The target is Doublecortin domain-containing protein.

Target sequence: MTCAPKKCGPGGPQIFKTGTEQPPACYFWNIGEKNCDAVKVLIKPSLFRKWDQLLTHLAKSCDGCGSGVRALYSPQGKQYKDLSELTNGLDVVVVPTGCMFEKKKLPVKLSSKLGLPSDY

Starting minibinder: MMMIRMMIRMLYRMIEMIEERLNRGEGNKEMGMMIITMLDMMIMMLRRMERRLERREEEEEEEEEHQ

Predicted starting complex, target first:
């Protein structure tokens, strides 16, 4: 990319309605790790054509998910099952193999971010 | 192939039901987690079978496209 945008109006300020970030970005939180940080993943269609490919990537990217990722949930308890459900900016709960979704035991930083009640 | 997908779907529903029960404070959490772990292992086996069948079907389709 050159140092100047090509399609902005002449003489006006540079206004970019969309950033250089093309695909939706989602934030993934391992429910098995009480104090985990979010893992930001860009949901690129070229990299994630099938649901399993996303789960495999998350198993490698999220600490404590080495046994595999079973499911993805919203913080409210809705299970995500299709890539089309993942829109920009979502916080997604990762449930590794051997764990379960527990709405009252979300990672502490996630529940704090969202102002949700927690049993921690 | 359709049977494998139906069995996987059924196993996910069983896990969801156990999770809902445990989140309501019903039942034994340790036993529930043991059952969930077993169901996870069954899902893993079925997905491996599904992938093997999908690869075989892809190989057959590639051969037919050359005819």
């Amino acid at each position: 990319m050159t140092c100047a945008p090509k399609k902005c109006g002449p003489g006006g300020p540079q206004i970019f309605k969309t950033g250089t970030e093309q695909p939706p970005a989602c934030y993934f939180w391992n429910i098995g790790e009480k104090n985990c940080d979010a893992v930001k993943v860009l949901i690129k269609p070229s990299l994630f054509r099938k649901w399993d490919q996303l789960l495999t990537h998350l198993a490698k990217s999220c600490d404590g998910c080495g046994s595999g990722v079973r499911a993805l949930y919203s913080p409210q308890g809705k299970q995500y099952k299709d890539l089309s459900e993942l829109t920009n900016g979502l916080d997604v709960v990762v449930v590794p193999t051997g764990c379960m979704f527990e709405k009252k035991k979300l990672p502490v930083k996630l529940s704090s971010k969202l102002g949700l009640p927690s049993d921690y | 192939m359709m049977m494998i997908r139906m069995m996987i779907r059924m196993l996910y529903r069983m896990i969801e039901m156990i999770e809902e029960r445990l989140n309501r404070g019903e039942g034994n959490k340790e036993m529930g987690m043991m059952i969930i772990t077993m169901l996870d292992m069954m899902i893993m086996m079925l997905r491996r079978m599904e992938r093997r069948l999908e690869r075989r079907e892809e190989e057959e389709e590639e051969e037919e496209e050359h005819q």

Every structure and binding outcome here is computed, and none is measured.

## Mutant 1: N23Q

N23, on helix 1 of the binder, hydrogen-bonds to the backbone of target F101. Set against the starting design, our baseline, N23Q is predicted to bind less well, and it is dropped. The mutant cannot be placed reliably on the target. Glutamine keeps the amide but adds a methylene, so this backbone bond may depend on side-chain length.

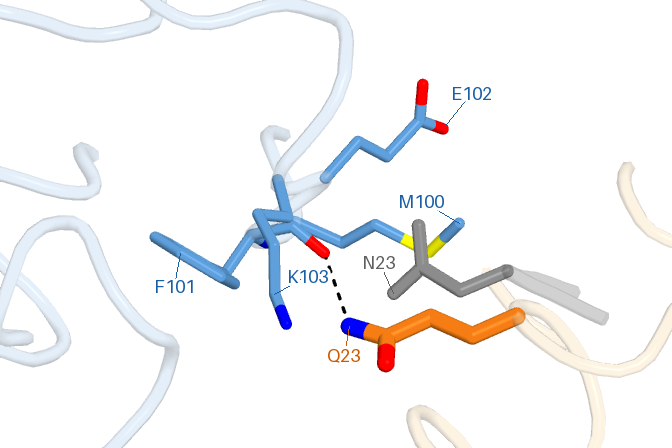
N23Q beside target M100, F101, E102 and K103, with the old side chain in gray, the new one in orange and target residues in blue. Here and below, any dashes link polar atoms that lie close in one sampled model; the description keeps to bonds found in a majority of the models.

## Mutant 2: K29R

K29, on binder helix 2, forms a salt bridge with target E102 and lies near the like charge of target K105. The K29R change is predicted to help binding, and it enters the baseline.

Arginine keeps the same partners. Elsewhere, binder Y12, N23 and E54 gain contacts with target Q79, E102 and K50, respectively, while binder E16 and R47 lose their salt bridges. The broad guanidinium group may suit E102 better, though the contacts give no clear explanation.

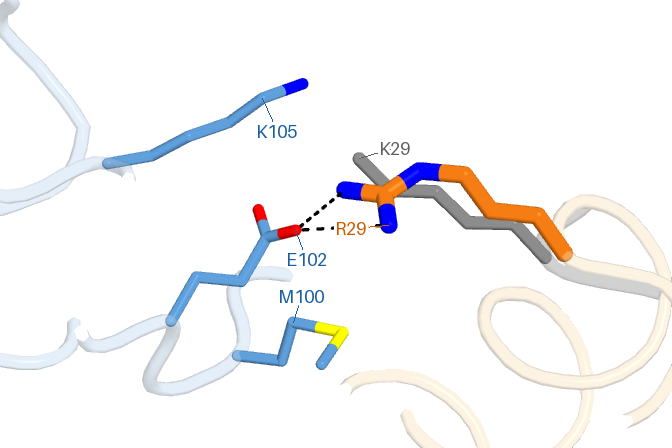
K29R with target M100, E102 and K105.

## Mutant 3: L22Y/N28S

Binder L22, on helix 1, rests against target M100, while loop residue N28 has no lasting partner. The predicted outcome for L22Y/N28S is much tighter binding, and both mutations are carried forward.

Y22 retains M100 and also packs against and hydrogen-bonds to target E102. Among other shifts, binder E16 regains its bridge to target K81, and binder Y12 loses a backbone bond to target R70. Since S28 stays uninvolved, tyrosine's ring and hydroxyl are the likelier source of the gain, but neither mutation is tested alone.

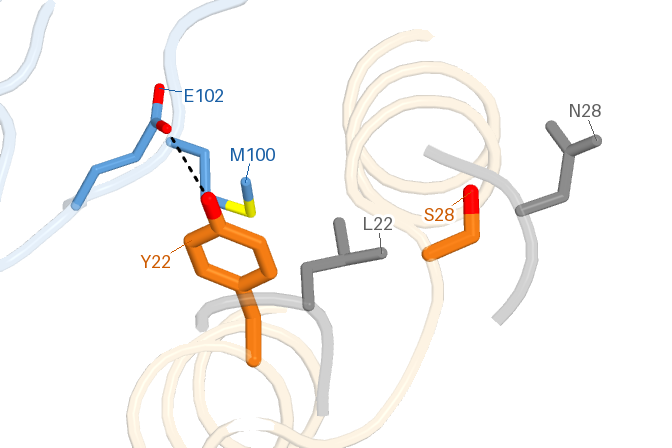
L22Y/N28S with target M100 and E102.

## Mutant 4: I15L/D40H

Binder I15, on helix 1, leans on target R70. Binder D40, on helix 2, salt-bridges that same arginine, touches target T97 and hydrogen-bonds to the backbone of target G98. If I15L/D40H is built into this binder, the target is expected to find it a far looser partner. The baseline stands.

No dependable binding pose emerges. Histidine is bulkier than aspartate and lacks its negative charge, a plausible cause, although the altered branching at position 15 may also count.

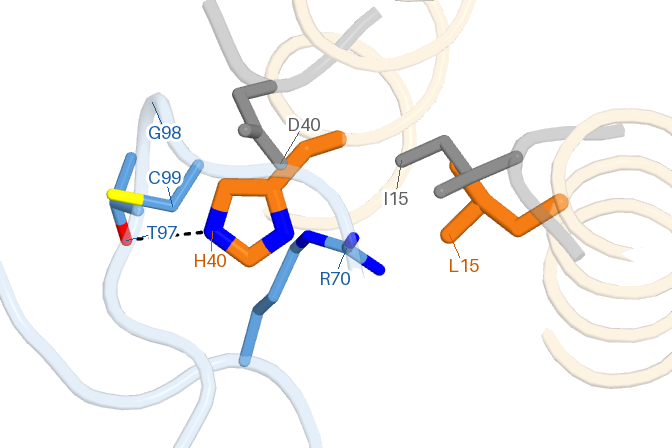
I15L/D40H with target R70, T97, G98 and C99.

## Mutant 5: Y22F/R29V

Binder Y22 and R29 converge on target E102, through a hydrogen bond and a salt bridge, and Y22 also covers target M100. Compared with the baseline, Y22F/R29V is predicted to bind far worse and is discarded. Its placement is uncertain. Removing the hydroxyl and the positive charge together probably gives up the polar hold on E102, but we cannot divide the cost between them.

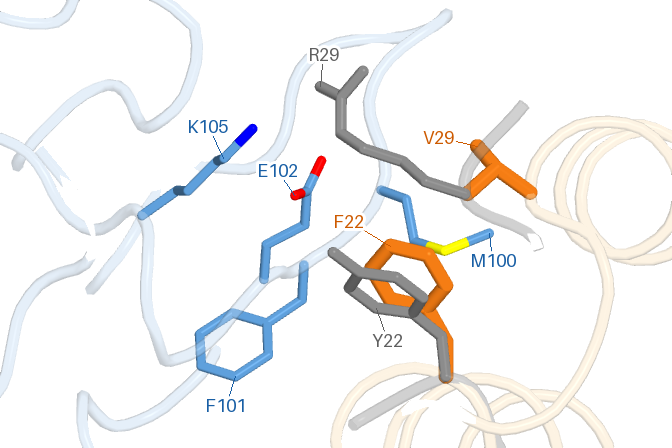
Y22F/R29V with target M100, F101, E102 and K105.

## Mutant 6: M31E/I36V

On binder helix 2, M31 makes no consistent target contact and I36 sits against target M100. The M31E/I36V change is predicted to be roughly neutral for binding, so the baseline stays as it is. E31 finds no partner, and V36 still reaches M100. In this setting, a slightly smaller branched side chain appears sufficient.

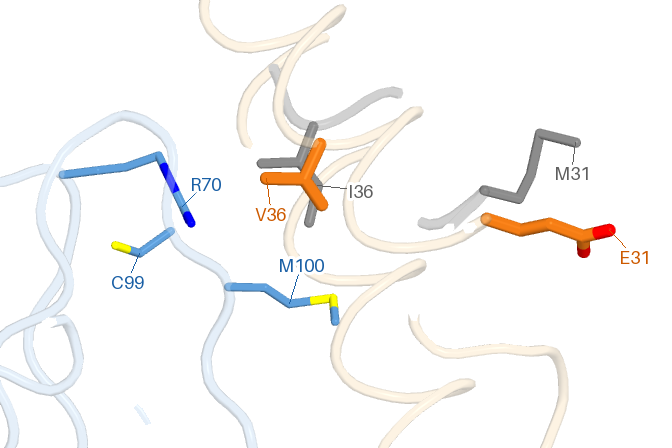
M31E/I36V with target R70, C99 and M100.

## Mutant 7: M1E/R29K

M1, at the binder's N terminus, does not engage the target, whereas binder R29 packs and pairs with target E102. M1E/R29K comes out as a much looser binder in the prediction and is not kept.

K29 still pairs with E102, and E1 remains free. However, binder D40 loses its bridge to target R70, and binder E19 its packing with target F101. The result agrees with the preference for arginine in mutant 2, though M1E may contribute.

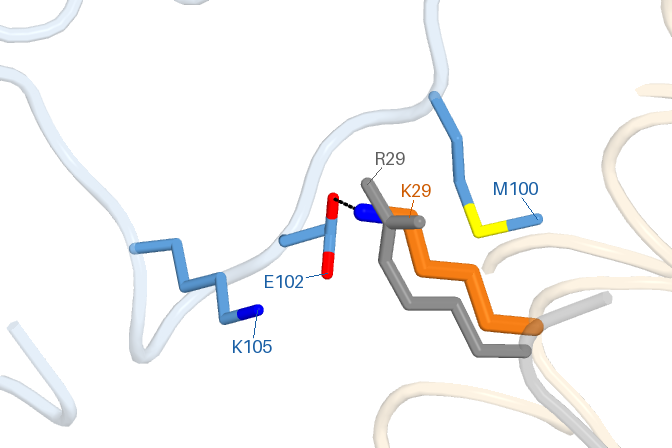
R29K with target M100, E102 and K105.

## Mutant 8: I43L/E50R

Neither I43 nor E50, both on binder helix 2, holds a stable contact with the target. With I43L/E50R in place, the target is predicted to gain a tighter partner. This mutant becomes the baseline.

L43 now lies against target R70, and R50 salt-bridges target D52. Binder Y12 and R47 gain backbone bonds to target R70 and V69, respectively, and binder E54 pairs with target K50. Leucine's shape may reach R70 better, and the charge reversal plausibly suits the acidic D52. Either or both could account for the gain.

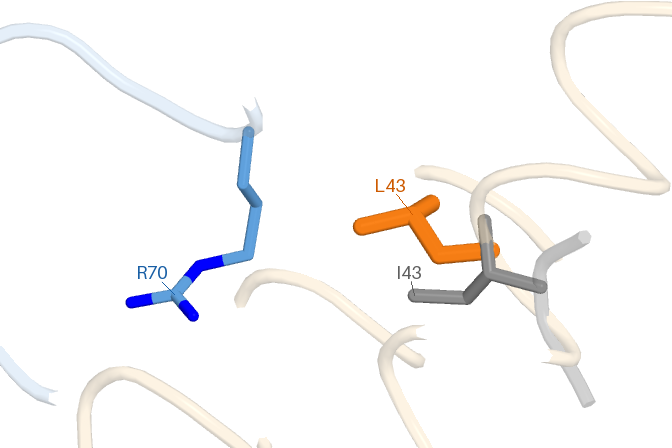
I43L with target R70.

## Mutant 9: M1L/D40S

Binder M1 has no regular partner, while D40 engages target R70, T97 and G98. The M1L/D40S change badly hurts predicted binding and is rejected.

S40 hydrogen-bonds to R70 and touches T97, but the salt bridge and the G98 backbone bond are gone. L1 makes no persistent contact, which suggests that the main problem is a short, neutral hydroxyl standing in for a carboxylate.

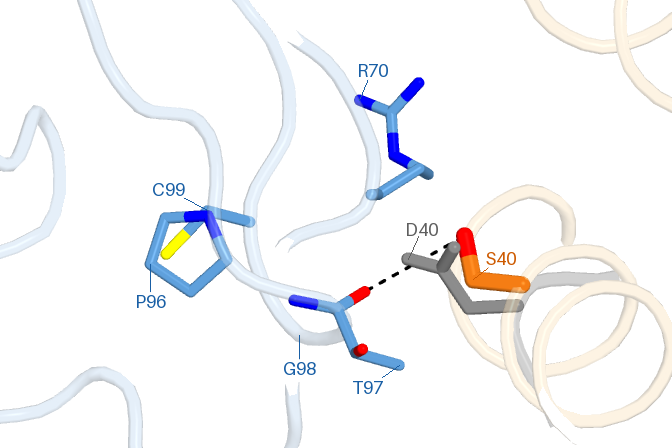
D40S with target R70, P96, T97, G98 and C99.

## Mutant 10: I15E/R47M

Binder I15 contacts target R70. Binder R47, on helix 2, bridges to target D52 and bonds to the backbone of target V69. Weighed against the baseline, I15E/R47M has far poorer computed binding and is set aside.

E15 adds a salt bridge to R70, but M47 loses hold of the target, and binder L43 slips off R70. The new ion pair apparently cannot repay these losses, or itself disturbs the packing around R70.

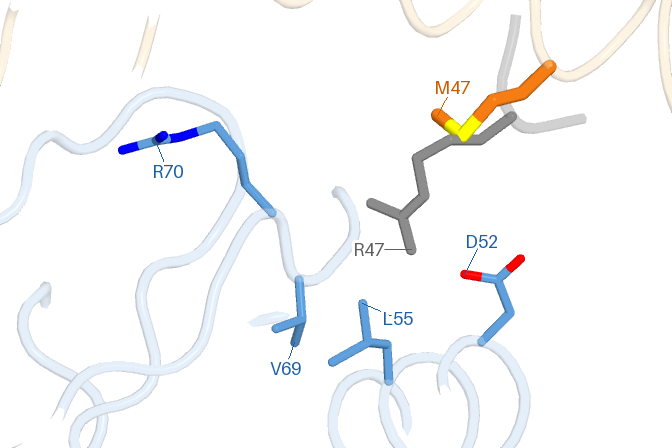
R47M with target D52, L55, V69 and R70.

## Mutant 11: M33V/D40T

Binder M33, on helix 2, spans target C99 and M100, and binder D40 holds target R70, T97 and G98. The prediction for M33V/D40T is much weaker binding, leaving the baseline unchanged.

V33 reaches only M100. T40 still touches R70 and T97 but makes neither the salt bridge nor the G98 bond. Packing alone seems insufficient at position 40, although the shorter residue at 33 may share the blame.

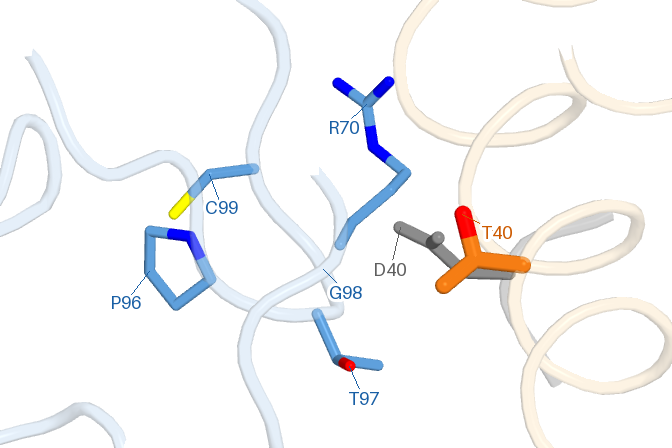
D40T with target R70, P96, T97, G98 and C99.

## Mutant 12: D40Y/R47E

Binder D40 and R47 pair with opposite charges on the target, R70 and D52. If D40Y/R47E is introduced, the target is expected to hold the binder far more loosely, so neither mutation is retained. The modelled complex is too uncertain to read contacts from. Tyrosine probably crowds the site while removing its charge, and E47 would be expected to repel D52.

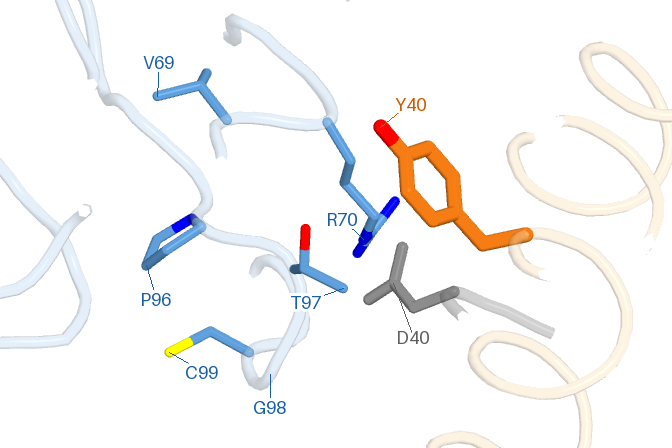
D40Y with target V69, R70 and P96 through C99.

## Mutant 13: I15M/I36V

Binder I15 and I36 supply nonpolar contacts to target R70 and M100, respectively. Next to the baseline, the modelled binding of I15M/I36V is judged far worse, and the pair is dropped.

Both new residues keep their partners, yet binder Y12 and R47 lose their backbone bonds and binder L43 leaves R70. Because I36V is tolerated in mutant 6, suspicion falls on the flexible methionine, which may brace R70 less well. That earlier comparison uses a different baseline, so the inference is tentative.

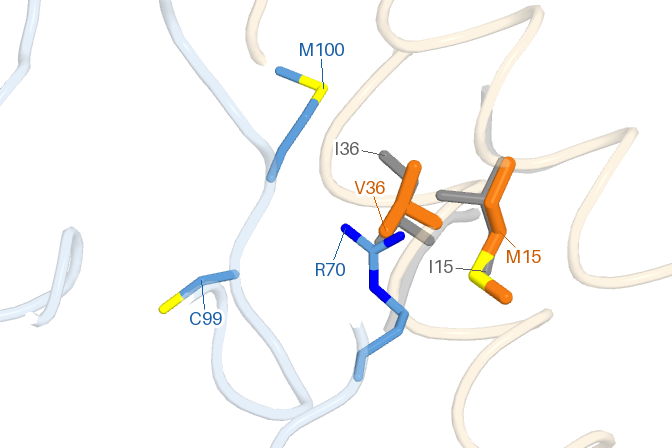
I15M/I36V with target R70, C99 and M100.

## Mutant 14: Y12I/E54Q

Binder Y12, on helix 1, lies against target R70 and bonds to its backbone. Binder E54, on helix 2, salt-bridges target K50. The Y12I/E54Q change is predicted to hurt binding and is not adopted.

I12 merely grazes target Q79 and K81, and Q54 only brushes K50. Binder R47 trades its links to target D52 and V69 for a bond to the R70 backbone. Losing tyrosine's reach and glutamate's charge could each contribute.

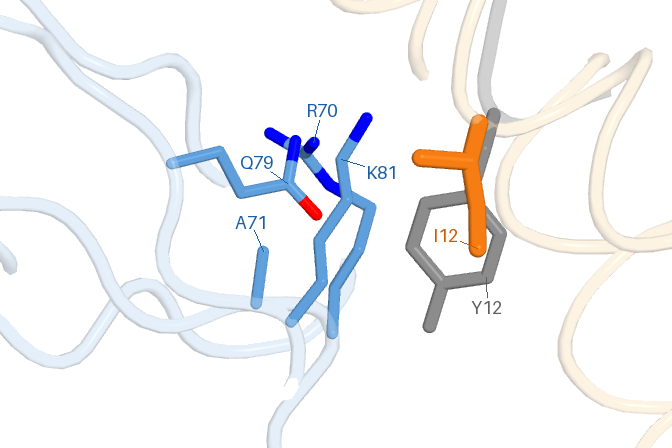
Y12I with target R70, A71, Q79 and K81.

## Mutant 15: D40N

Binder D40 nestles against target R70 and T97, making its salt bridge to R70 and its backbone bond to target G98. For D40N, the computed verdict is a much looser binder, and aspartate stays.

N40 retains only T97, and binder Y12 and L43 also let go of R70. Asparagine is nearly the same size as aspartate, so this single mutation points strongly to the charge. The carboxylate probably holds R70 where other binder residues can pack around it.

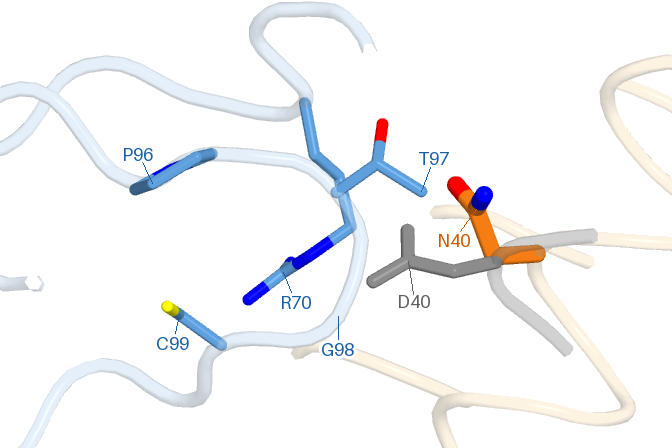
D40N with target R70, P96, T97, G98 and C99.

## Mutant 16: I36E/R47N

Binder I36 touches target M100, while binder R47 engages target D52 and V69. Given I36E/R47N, the binder is predicted to become a far looser partner, and the baseline holds. No convincing arrangement of the complex is found. A charge beside nonpolar M100 is probably unfavorable, and asparagine lacks both the length and the charge that arginine offers D52.

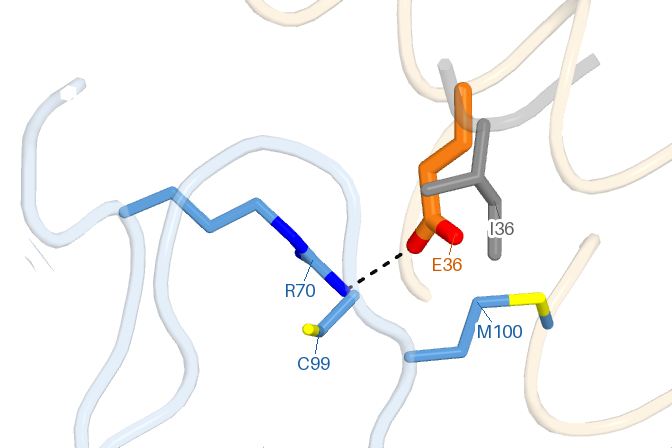
I36E with target R70, C99 and M100.

## Mutant 17: N23M/E58Y

In the baseline, binder N23 bonds to the backbone of target F101 and K103, and E58, on binder helix 2, pairs with target K50. On comparison, N23M/E58Y is predicted to bind worse and is left behind.

Neither new residue settles on the target, and binder Y22 loses its hydrogen bond to target E102. Methionine cannot reproduce the amide's bonds, which fits the preference for asparagine in mutant 1, though the lost salt bridge may matter too.

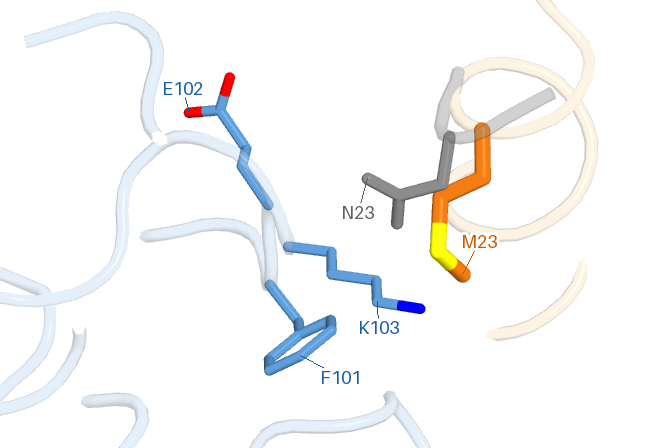
N23M with target F101, E102 and K103.

## What the target wants

The best design is mutant 8, which carries L22Y/N28S/K29R/I43L/E50R. It is predicted to bind far better than the start, with a confidently modelled interface.

Final sequence: MMMIRMMIRMLYRMIEMIEERYNRGEGSREMGMMIITMLDMMLMMLRRMRRRLERREEEEEEEEEHQ

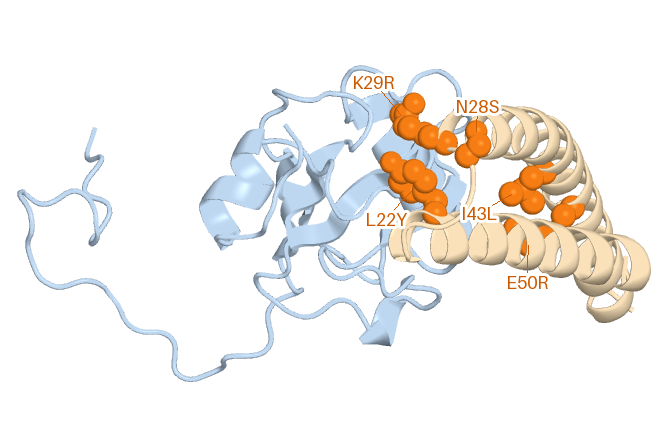
The final complex, with the target in pale blue, the binder in pale orange and side chains that differ from the start as orange spheres.

The predictions favor a binder that surrounds target R70. Binder D40 and E19 supply negative charge, while Y12, I15, L43 and M44 pack around the arginine. The evidence is firmest for aspartate at 40, where even asparagine is very costly. Tyrosine at 12 and isoleucine at 15 look preferred from paired mutations only, and E19 and M44 are never varied.

Along target C99 to K103, the favored binder combines nonpolar packing with well-placed polar groups. Binder M33, I36 and Y22 cover target M100, binder Y22 and R29 engage target E102, and the short amide of binder N23 meets the backbone. Farther along helix 2, complementary charges are favored: arginines at 47 and 50 for target D52, and glutamates at 54 and 58 for target K50.

The predictions argue against neutralizing binder position 40 or lengthening 23. With less certainty about the individual cause, they also disfavor removing the positive charge at 47, placing a charge at 36, replacing I15, or stripping the polar groups from 22 and 29. Even conservative swaps deserve caution here, since a side chain can keep its own partner while neighboring contacts fall away.